Student: The target is a MarR family winged helix-turn-helix transcriptional regulator from Cetobacterium.

Target sequence: MKKEQQCFDIICTIKKIFNFYLSSERFQNDCFGEEDSYHEKKIQLLKCIIDNPNKTITEIAEETSRTKSAVSQIVKKLVEKGLIEVEKDNLDKRKLVFIPTEKGIRVNSANRKYNIKMAKFLSKFLEDYTEKDIELFLKLLDRYNEFQKLEYSLKDRCNGS

Starting minibinder sequence: SESLRERFQEDLEKFMEELEKAFEELEEEFEEEMREAREKGGDDDDDDDDEIRELFEYNWKQFRPIYLIVFLIKFLIKVRRERRDDDDDEEE

Computed backbone of the complex, before any changes:
Amino acid sequence: MKKEQQCFDIICTIKKIFNFYLSSERFQNDCFGEEDSYHEKKIQLLKCIIDNPNKTITEIAEETSRTKSAVSQIVKKLVEKGLIEVEKDNLDKRKLVFIPTEKGIRVNSANRKYNIKMAKFLSKFLEDYTEKDIELFLKLLDRYNEFQKLEYSLKDRCNGS
Amino acid sequence: SESLRERFQEDLEKFMEELEKAFEELEEEFEEEMREAREKGGDDDDDDDDEIRELFEYNWKQFRPIYLIVFLIKFLIKVRRERRDDDDDEEE
């Protein structure tokens, strides 16, 4: 009972904070700006290209859950910043090949190192908790993410009927 | 109460100071790495510094609220554990 209430309070608090960030487009624009939104999309796509060489724009769009038009816009930005190059396949001129540059690899490596360092900071902050405690926390976050996906699917069904 | 508010604010300030220090140390580490790479690769690597700097600014903005959520959860659990211990002591 007390632990169940504590877990529920944790979930509600995380949801409230996430909804504050997600639902306040004006706040995000004031604090992060439009260019910050491109940075997240840019880094995700760069990582996808580095991890999955030879994938088509359609396959990248599916993996990132984006439209082909959205991927194309982000690819254009990555090329502009010198992070990738785009070439036509020698065997199929309709197929595009995305080639990460040395700069793109260094940017992705820096992001990976950043994430590792911050995970170590979080691990130190949570050192009083066992791995089992942290696993439970991750399971609660995963269930929250599944709840958001279900809520989105229910809205699509209602709108699509 | 007010004592709980004071504890929360003190713990939060200490946590934020440590978090900001961790970000600053990481930023300095990467800036040094980029400076060394620029000296080896020539003068054309200034654009690399800009992209890495933008990455750090973005990550600070994105991770700061997540770490605040984790801090809040840990603080609430800490307070709950202390309230439970007080109840056990009263039974003695």
């Amino acid at each position: 009972m007390k632990k169940e209430q504590q877990c529920f309070d944790i979930i509600c608090t995380i949801k409230k904070i996430f909804n504050f960030y997600l639902s306040s487009e004006r706040f995000q624009n004031d604090c992060f700006g439009e260019e910050d939104s491109y940075h997240e999309k840019k880094i995700q796509l760069l990582k996808c290209i580095i991890d999955n060489p030879n994938k088509t724009i359609t396959e990248i769009a599916e993996e990132t859950s984006r439209t082909k038009s959205a991927v194309s816009q982000i690819v254009k930005k990555l090329v502009e910043k010198g992070l990738i190059e785009v070439e036509k396949d020698n065997l199929d001129k309709r197929k595009l090949v995305f080639i990460p540059t040395e700069k793109g690899i260094r940017v992705n490596s820096a992001n990976r190192k950043y994430n590792i360092k911050m995970a170590k900071f979080l691990s130190k902050f949570l050192e009083d908790y066992t791995e089992k405690d942290i696993e439970l926390f991750l399971k609660l976050l995963d269930r929250y993410n599944e709840f958001q996906k279900l809520e989105y699917s229910l809205k699509d069904r209602c709108n699509g009927s | 109460s007010e004592s709980l508010r004071e504890r929360f604010q003190e713990d939060l300030e200490k946590f934020m100071e440590e978090l900001e220090k961790a970000f600053e140390e990481l930023e300095e580490e990467f800036e040094e790495e980029m400076r060394e790479a620029r000296e080896k690769g020539g003068d054309d690597d200034d654009d690399d510094d800009d992209e890495i700097r933008e990455l750090f600014e973005y990550n600070w903005k994105q991770f700061r609220p997540i770490y605040l959520i984790v801090f809040l959860i840990k603080f609430l659990i800490k307070v709950r554990r202390e309230r439970r211990d007080d109840d056990d002591d009263e039974e003695e």

All structures and binding outcomes here are computational estimates, and none has been measured. What does the binder mutation D48V do?

Tutor: Predicted affinity rises. Asp48, in the binder's second helix, lies against target Lys103 and forms a salt bridge with target Arg106. Valine gives up the bridge but touches both residues, so nonpolar contact with their long side chains may be worth more here than the charge pair. D48V is carried forward.

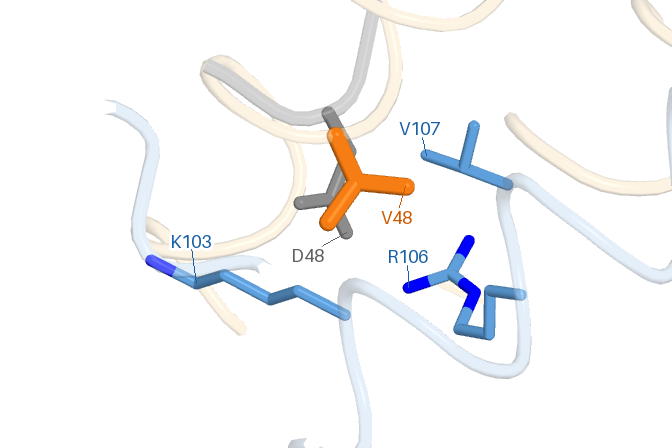
D48V near target Lys103, Arg106 and Val107, with the old side chain gray, the new one orange and target residues blue. Here and below, any dashes link polar atoms that lie close in one sampled model; the text goes by what most predictions agree on, which may be fewer bonds.

Student: What about E29K?

Tutor: Predicted binding is reduced. Glu29, in the first helix, only grazes target Lys117. Lysine would bring like charges together, but the variant has no reliably modelled position on the target, so repulsion is only a guess.

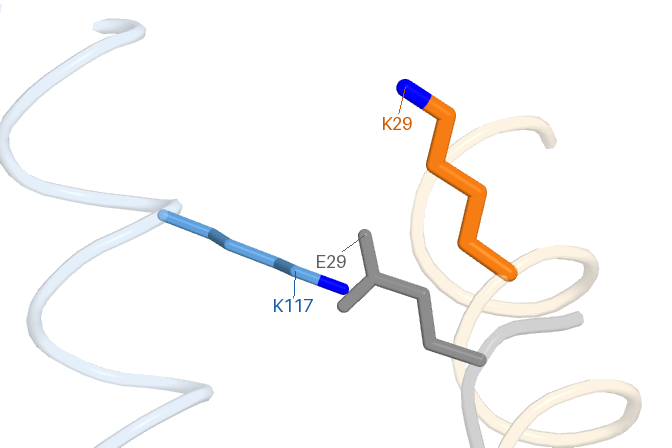
E29K beside target Lys117.

Student: And D47W together with F56R?

Tutor: The pair scores below the running best. In the binder's second helix, Asp47 just reaches target Lys103 and Phe56 just reaches target Tyr114. Such faint contacts don't explain the drop, and the variant's placement is too uncertain to say what either new side chain does.

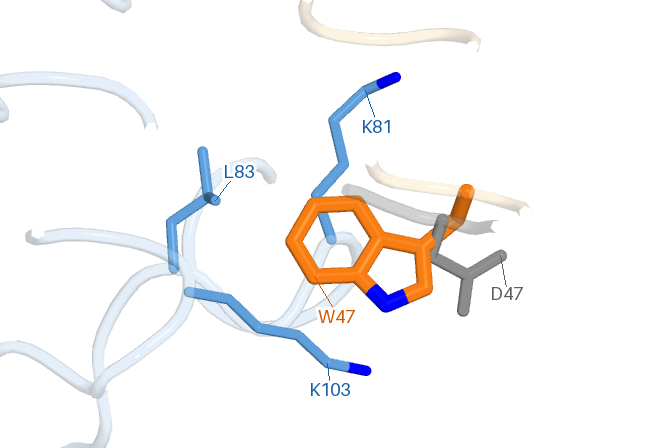
D47W with target Lys81, Leu83 and Lys103.

Student: How does L26Q fare?

Tutor: It is expected to be a weaker binder. Leu26, in the first helix, rests against target Tyr114 and Lys117. A polar amide probably suits that ring and the lysine's hydrocarbon stem less well, although the variant's structure is too doubtful to confirm it.

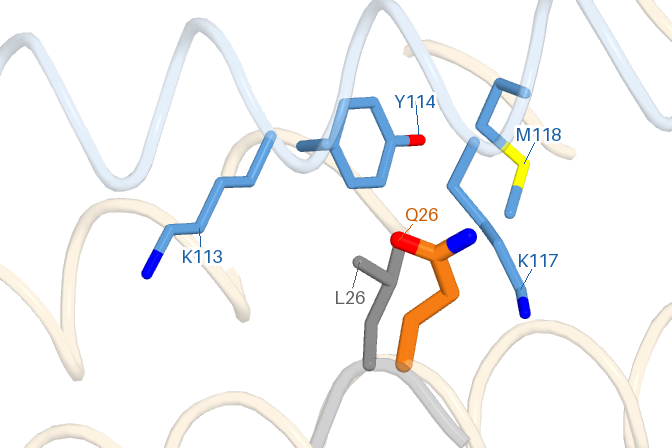
L26Q, laid onto the earlier design's pose, with target Lys113, Tyr114, Lys117 and Met118.

Student: What happens with E51G and W60T?

Tutor: Predicted affinity falls. Binder Glu51 forms salt bridges with target Lys42 and Lys81 and touches target Val107, while binder Trp60 only brushes target Tyr114. Glycine cannot make those bridges and tends to loosen a helix. That could be the cause, but the mutations come together and yield no trustworthy complex.

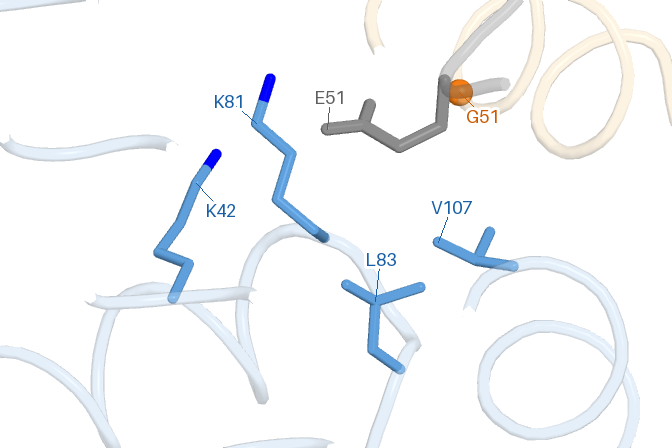
E51G with target Lys42, Lys81, Leu83 and Val107.

Student: What about F30H with V70I?

Tutor: Predicted binding is improved. In the first helix, neither Phe30 nor His30 holds a steady target contact in this comparison. In the second, Val70 sits among target Leu122, Phe125, Leu126 and Phe137. Isoleucine keeps Leu122 and Phe125, leaves the others and reaches target Ile14. Its extra carbon may fit this hydrophobic patch better, though neither mutation is tested alone. Both are kept.

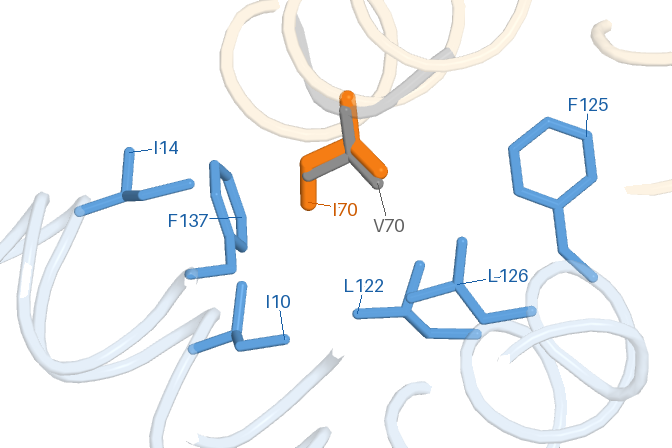
V70I among target Ile10, Ile14, Leu122, Phe125, Leu126 and Phe137.

Student: What does E29I do?

Tutor: Predicted affinity is much lower. In the running best, binder Glu29 has a salt bridge with target Lys117, and isoleucine replaces it with nonpolar contact to Lys117 and Tyr114. Binder His30 gains a hydrogen bond to Tyr114, but binder Phe23 leaves that ring, and binder Ile52 leaves target Val107 and Ala110. In this design the losses apparently outweigh the gains.

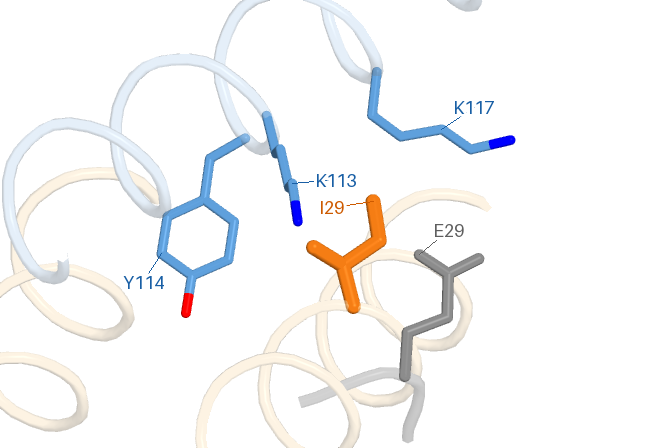
E29I with target Lys113, Tyr114 and Lys117.

Student: And Q62M with Y67F, both in the second helix?

Tutor: This variant scores above the running best. Gln62 hardly reaches target Phe32, whereas methionine settles against target Phe18 and Leu22. Tyr67 touches target Ile11, Met118 and Phe121 and hydrogen-bonds to the Met118 backbone. Phenylalanine lacks the hydroxyl for that bond and lies against target Met118, Phe121 and Leu122. Both mutations put less polar side chains on a greasy surface, which may explain their joint gain. They join the running best.

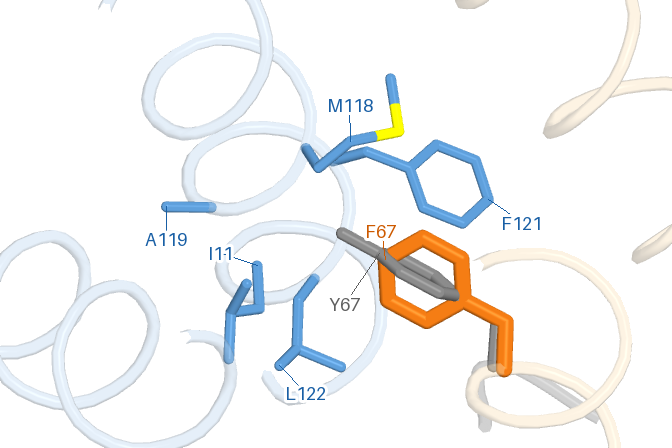
Y67F with target Ile11, Met118, Ala119, Phe121 and Leu122.

Student: How about E54N and N59F?

Tutor: Predicted affinity drops. Binder Glu54 has a salt bridge with target Lys81, while the shorter, neutral asparagine only skims target His39. Binder Asn59 hydrogen-bonds to target Asn111 and touches Tyr114, and phenylalanine stays beside both but cannot make the bond. This stretch of the second helix seems to need polar partners, though either mutation could be responsible.

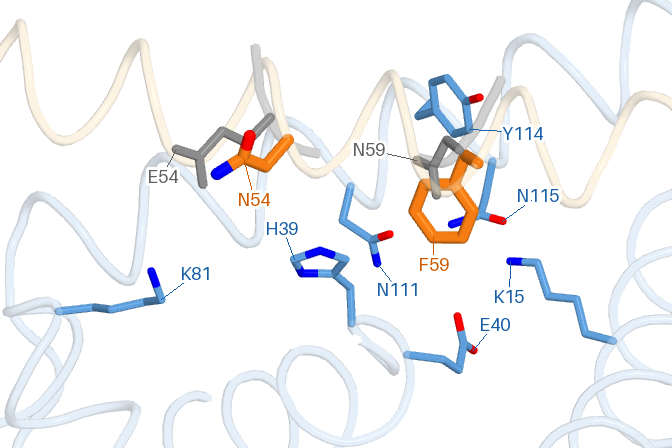
N59F and E54N with target Lys15, His39, Glu40, Lys81, Asn111, Tyr114 and Asn115.

Student: What comes of E25G with L26M?

Tutor: Predicted binding is essentially unchanged. In the first helix, glycine loses Glu25's salt bridge with target Lys117. Methionine keeps Leu26's contacts with target Tyr114 and Lys117 and adds Met118. The effects may cancel, or both may be small. Unlike glutamine, methionine keeps position 26 hydrophobic, which may be why it is tolerated. The running best stays as it is.

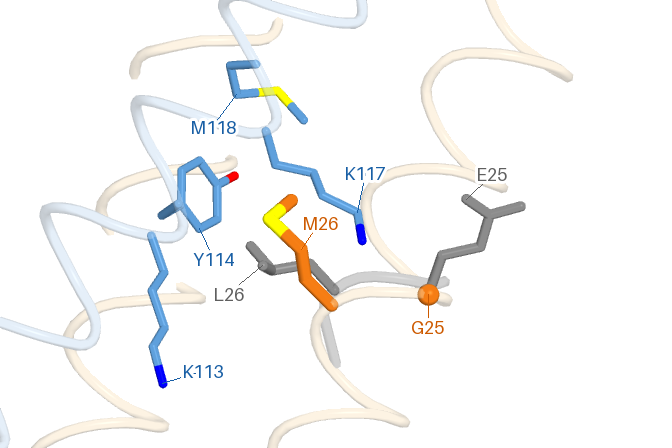
L26M and E25G with target Lys113, Tyr114, Lys117 and Met118.

Student: And F71L with K74R?

Tutor: That is expected to be a far weaker binder. Late in the second helix, Leu71 touches target Phe125 as Phe71 does, but without an aromatic ring. Arg74 keeps Lys74's hydrogen bond to the Phe125 backbone and its contacts with target Phe125 and Tyr129, yet loses the salt bridge with target Asp128. Binder Asn59 also loses its bond to target Asn111. These conservative swaps may disturb a close fit, but their shares can't be separated.

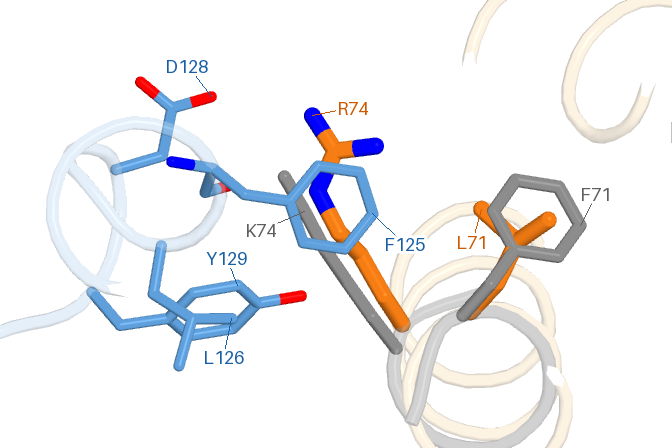
K74R and F71L with target Phe125, Leu126, Asp128 and Tyr129.

Student: What does E29I do on the present running best?

Tutor: Predicted affinity is higher. Once more, isoleucine trades the salt bridge with target Lys117 for nonpolar contact with Tyr114 and Lys117. Binder Ala22 gains target Met118 and Phe121, and binder Leu26 gains Met118. Binder Phe23 again leaves Tyr114, and binder Glu51 leaves target Lys103 and Val107, but Ile52 loses nothing this time.

The local exchange is the same as before, so it can't explain the reversal. The design now carries Q62M and Y67F, which may seat the helices so that isoleucine fits. E29I is carried forward.

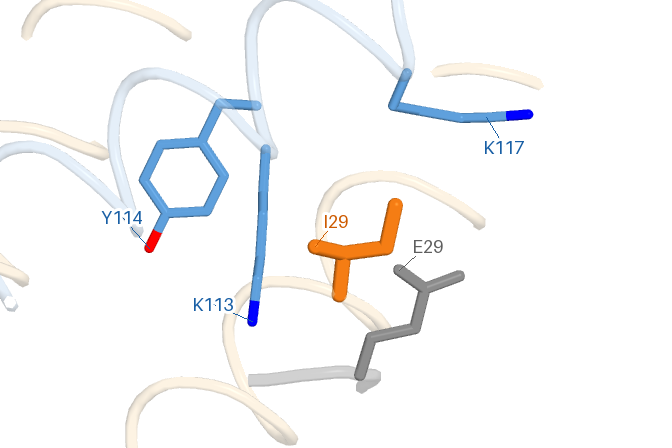
E29I with target Lys113, Tyr114 and Lys117.

Student: What about L55M?

Tutor: Predicted affinity falls sharply. Leu55, in the second helix, nestles against target Ile43, Val107 and Asn111. Methionine keeps Asn111 and reaches Ala110, but gives up Ile43 and Val107. Binder Ala22, Phe23 and Leu26 also all lose target Met118. Leucine's branched shape appears to matter here, perhaps helping to position the first helix too.

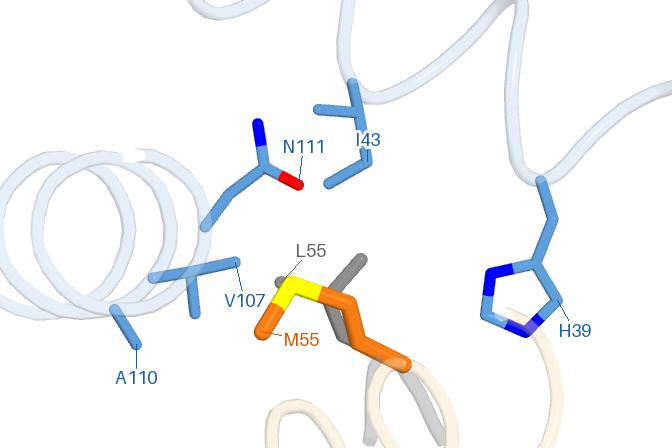
L55M with target His39, Ile43, Val107, Ala110 and Asn111.

Student: How do L19M and E51Y fare together?

Tutor: They score far below the running best. In the first helix, Met19 touches target Phe121 just as Leu19 does. In the second, Tyr51 spreads across target Lys42, Lys81, Leu83 and Val107 but forfeits Glu51's salt bridges with the lysines. The hydrogen bond from binder Asn59 to target Asn111 goes too. Along with the glycine variant, this suggests that position 51 needs its negative charge, although neither variant isolates it.

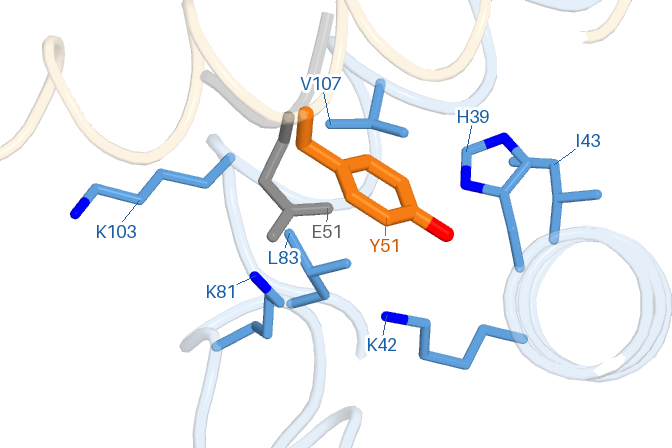
E51Y with target His39, Lys42, Ile43, Lys81, Leu83, Lys103 and Val107.

Student: And L19N with I66K?

Tutor: Predicted binding is greatly reduced. Binder Leu19 lies against target Phe121, and binder Ile66 against target Ile14, Lys15 and Phe18. In the variant the binder shifts, leaving Asn19 only near target Phe125 and Lys66 at the fringe of target Leu141 and Asn145. Binder Phe15 loses target Phe121 and Phe125. Burying an amide or a charge in these largely hydrophobic sites is probably costly, and either might drive the shift.

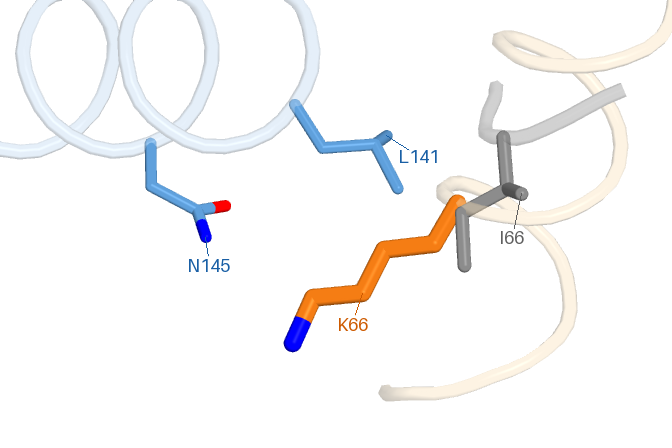
I66K, with the old binder laid onto the new pose, near target Leu141 and Asn145.

Student: What does E25D do?

Tutor: Predicted affinity stays about the same. Binder Asp25, like Glu25, touches target Lys117 and forms a salt bridge with it. The flexible lysine can presumably accommodate the shorter acid. The running best keeps Glu25.

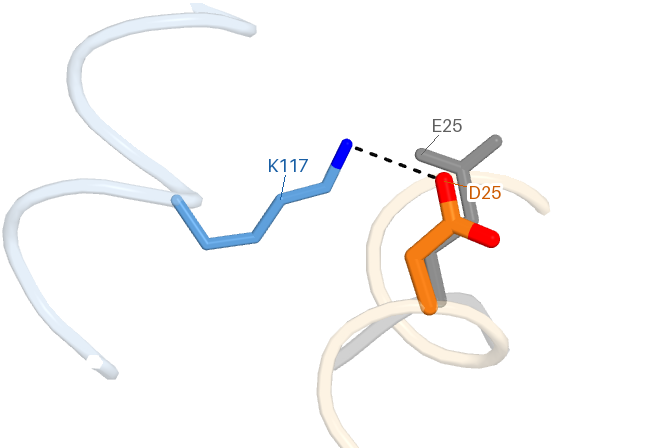
E25D beside target Lys117.

Student: Which design is best overall?

Tutor: The one carrying E29I, F30H, D48V, Q62M, Y67F and V70I. It scores far above the start, and its interface is predicted with confidence.

Final sequence: SESLRERFQEDLEKFMEELEKAFEELEEIHEEEMREAREKGGDDDDDVDDEIRELFEYNWKMFRPIFLIIFLIKFLIKVRRERRDDDDDEEE

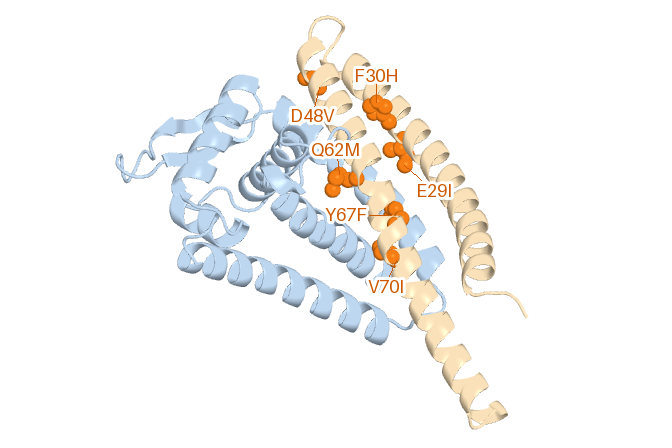
The whole final complex, with the target pale blue, the binder pale orange and side chains that differ from the start as orange spheres.

Student: So what does this target want from a binder?

Tutor: The predictions favor a broad hydrophobic face on both helices. From the first, Phe15, Leu19, Ala22, Phe23, Leu26 and Ile29 cover target Tyr114, Lys117, Met118, Phe121 and Phe125. From the second, Met62, Ile66, Phe67, Ile70 and Phe71 meet target Ile11, Ile14, Phe18, Phe32 and the stretch from Met118 to Phe125. Binder position 55 favors leucine against target Ile43 and Val107, and position 48 favors valine over aspartate.

They also favor keeping certain polar pairs, though these are only tested in double mutants: binder Glu51 with target Lys42 and Lys81, binder Asn59 with target Asn111, and binder Lys74 with target Asp128. Binder position 25 seems tolerant.

The predictions argue against polar or charged side chains at binder positions 19, 26 and 66, lysine at 29, and aromatic rings in place of the polar partners at 51 and 59. They also warn against assuming that a similar side chain will do, as Met55 shows, or that a mutation's effect transfers between designs, since Ile29 helps only once Met62 and Phe67 are present.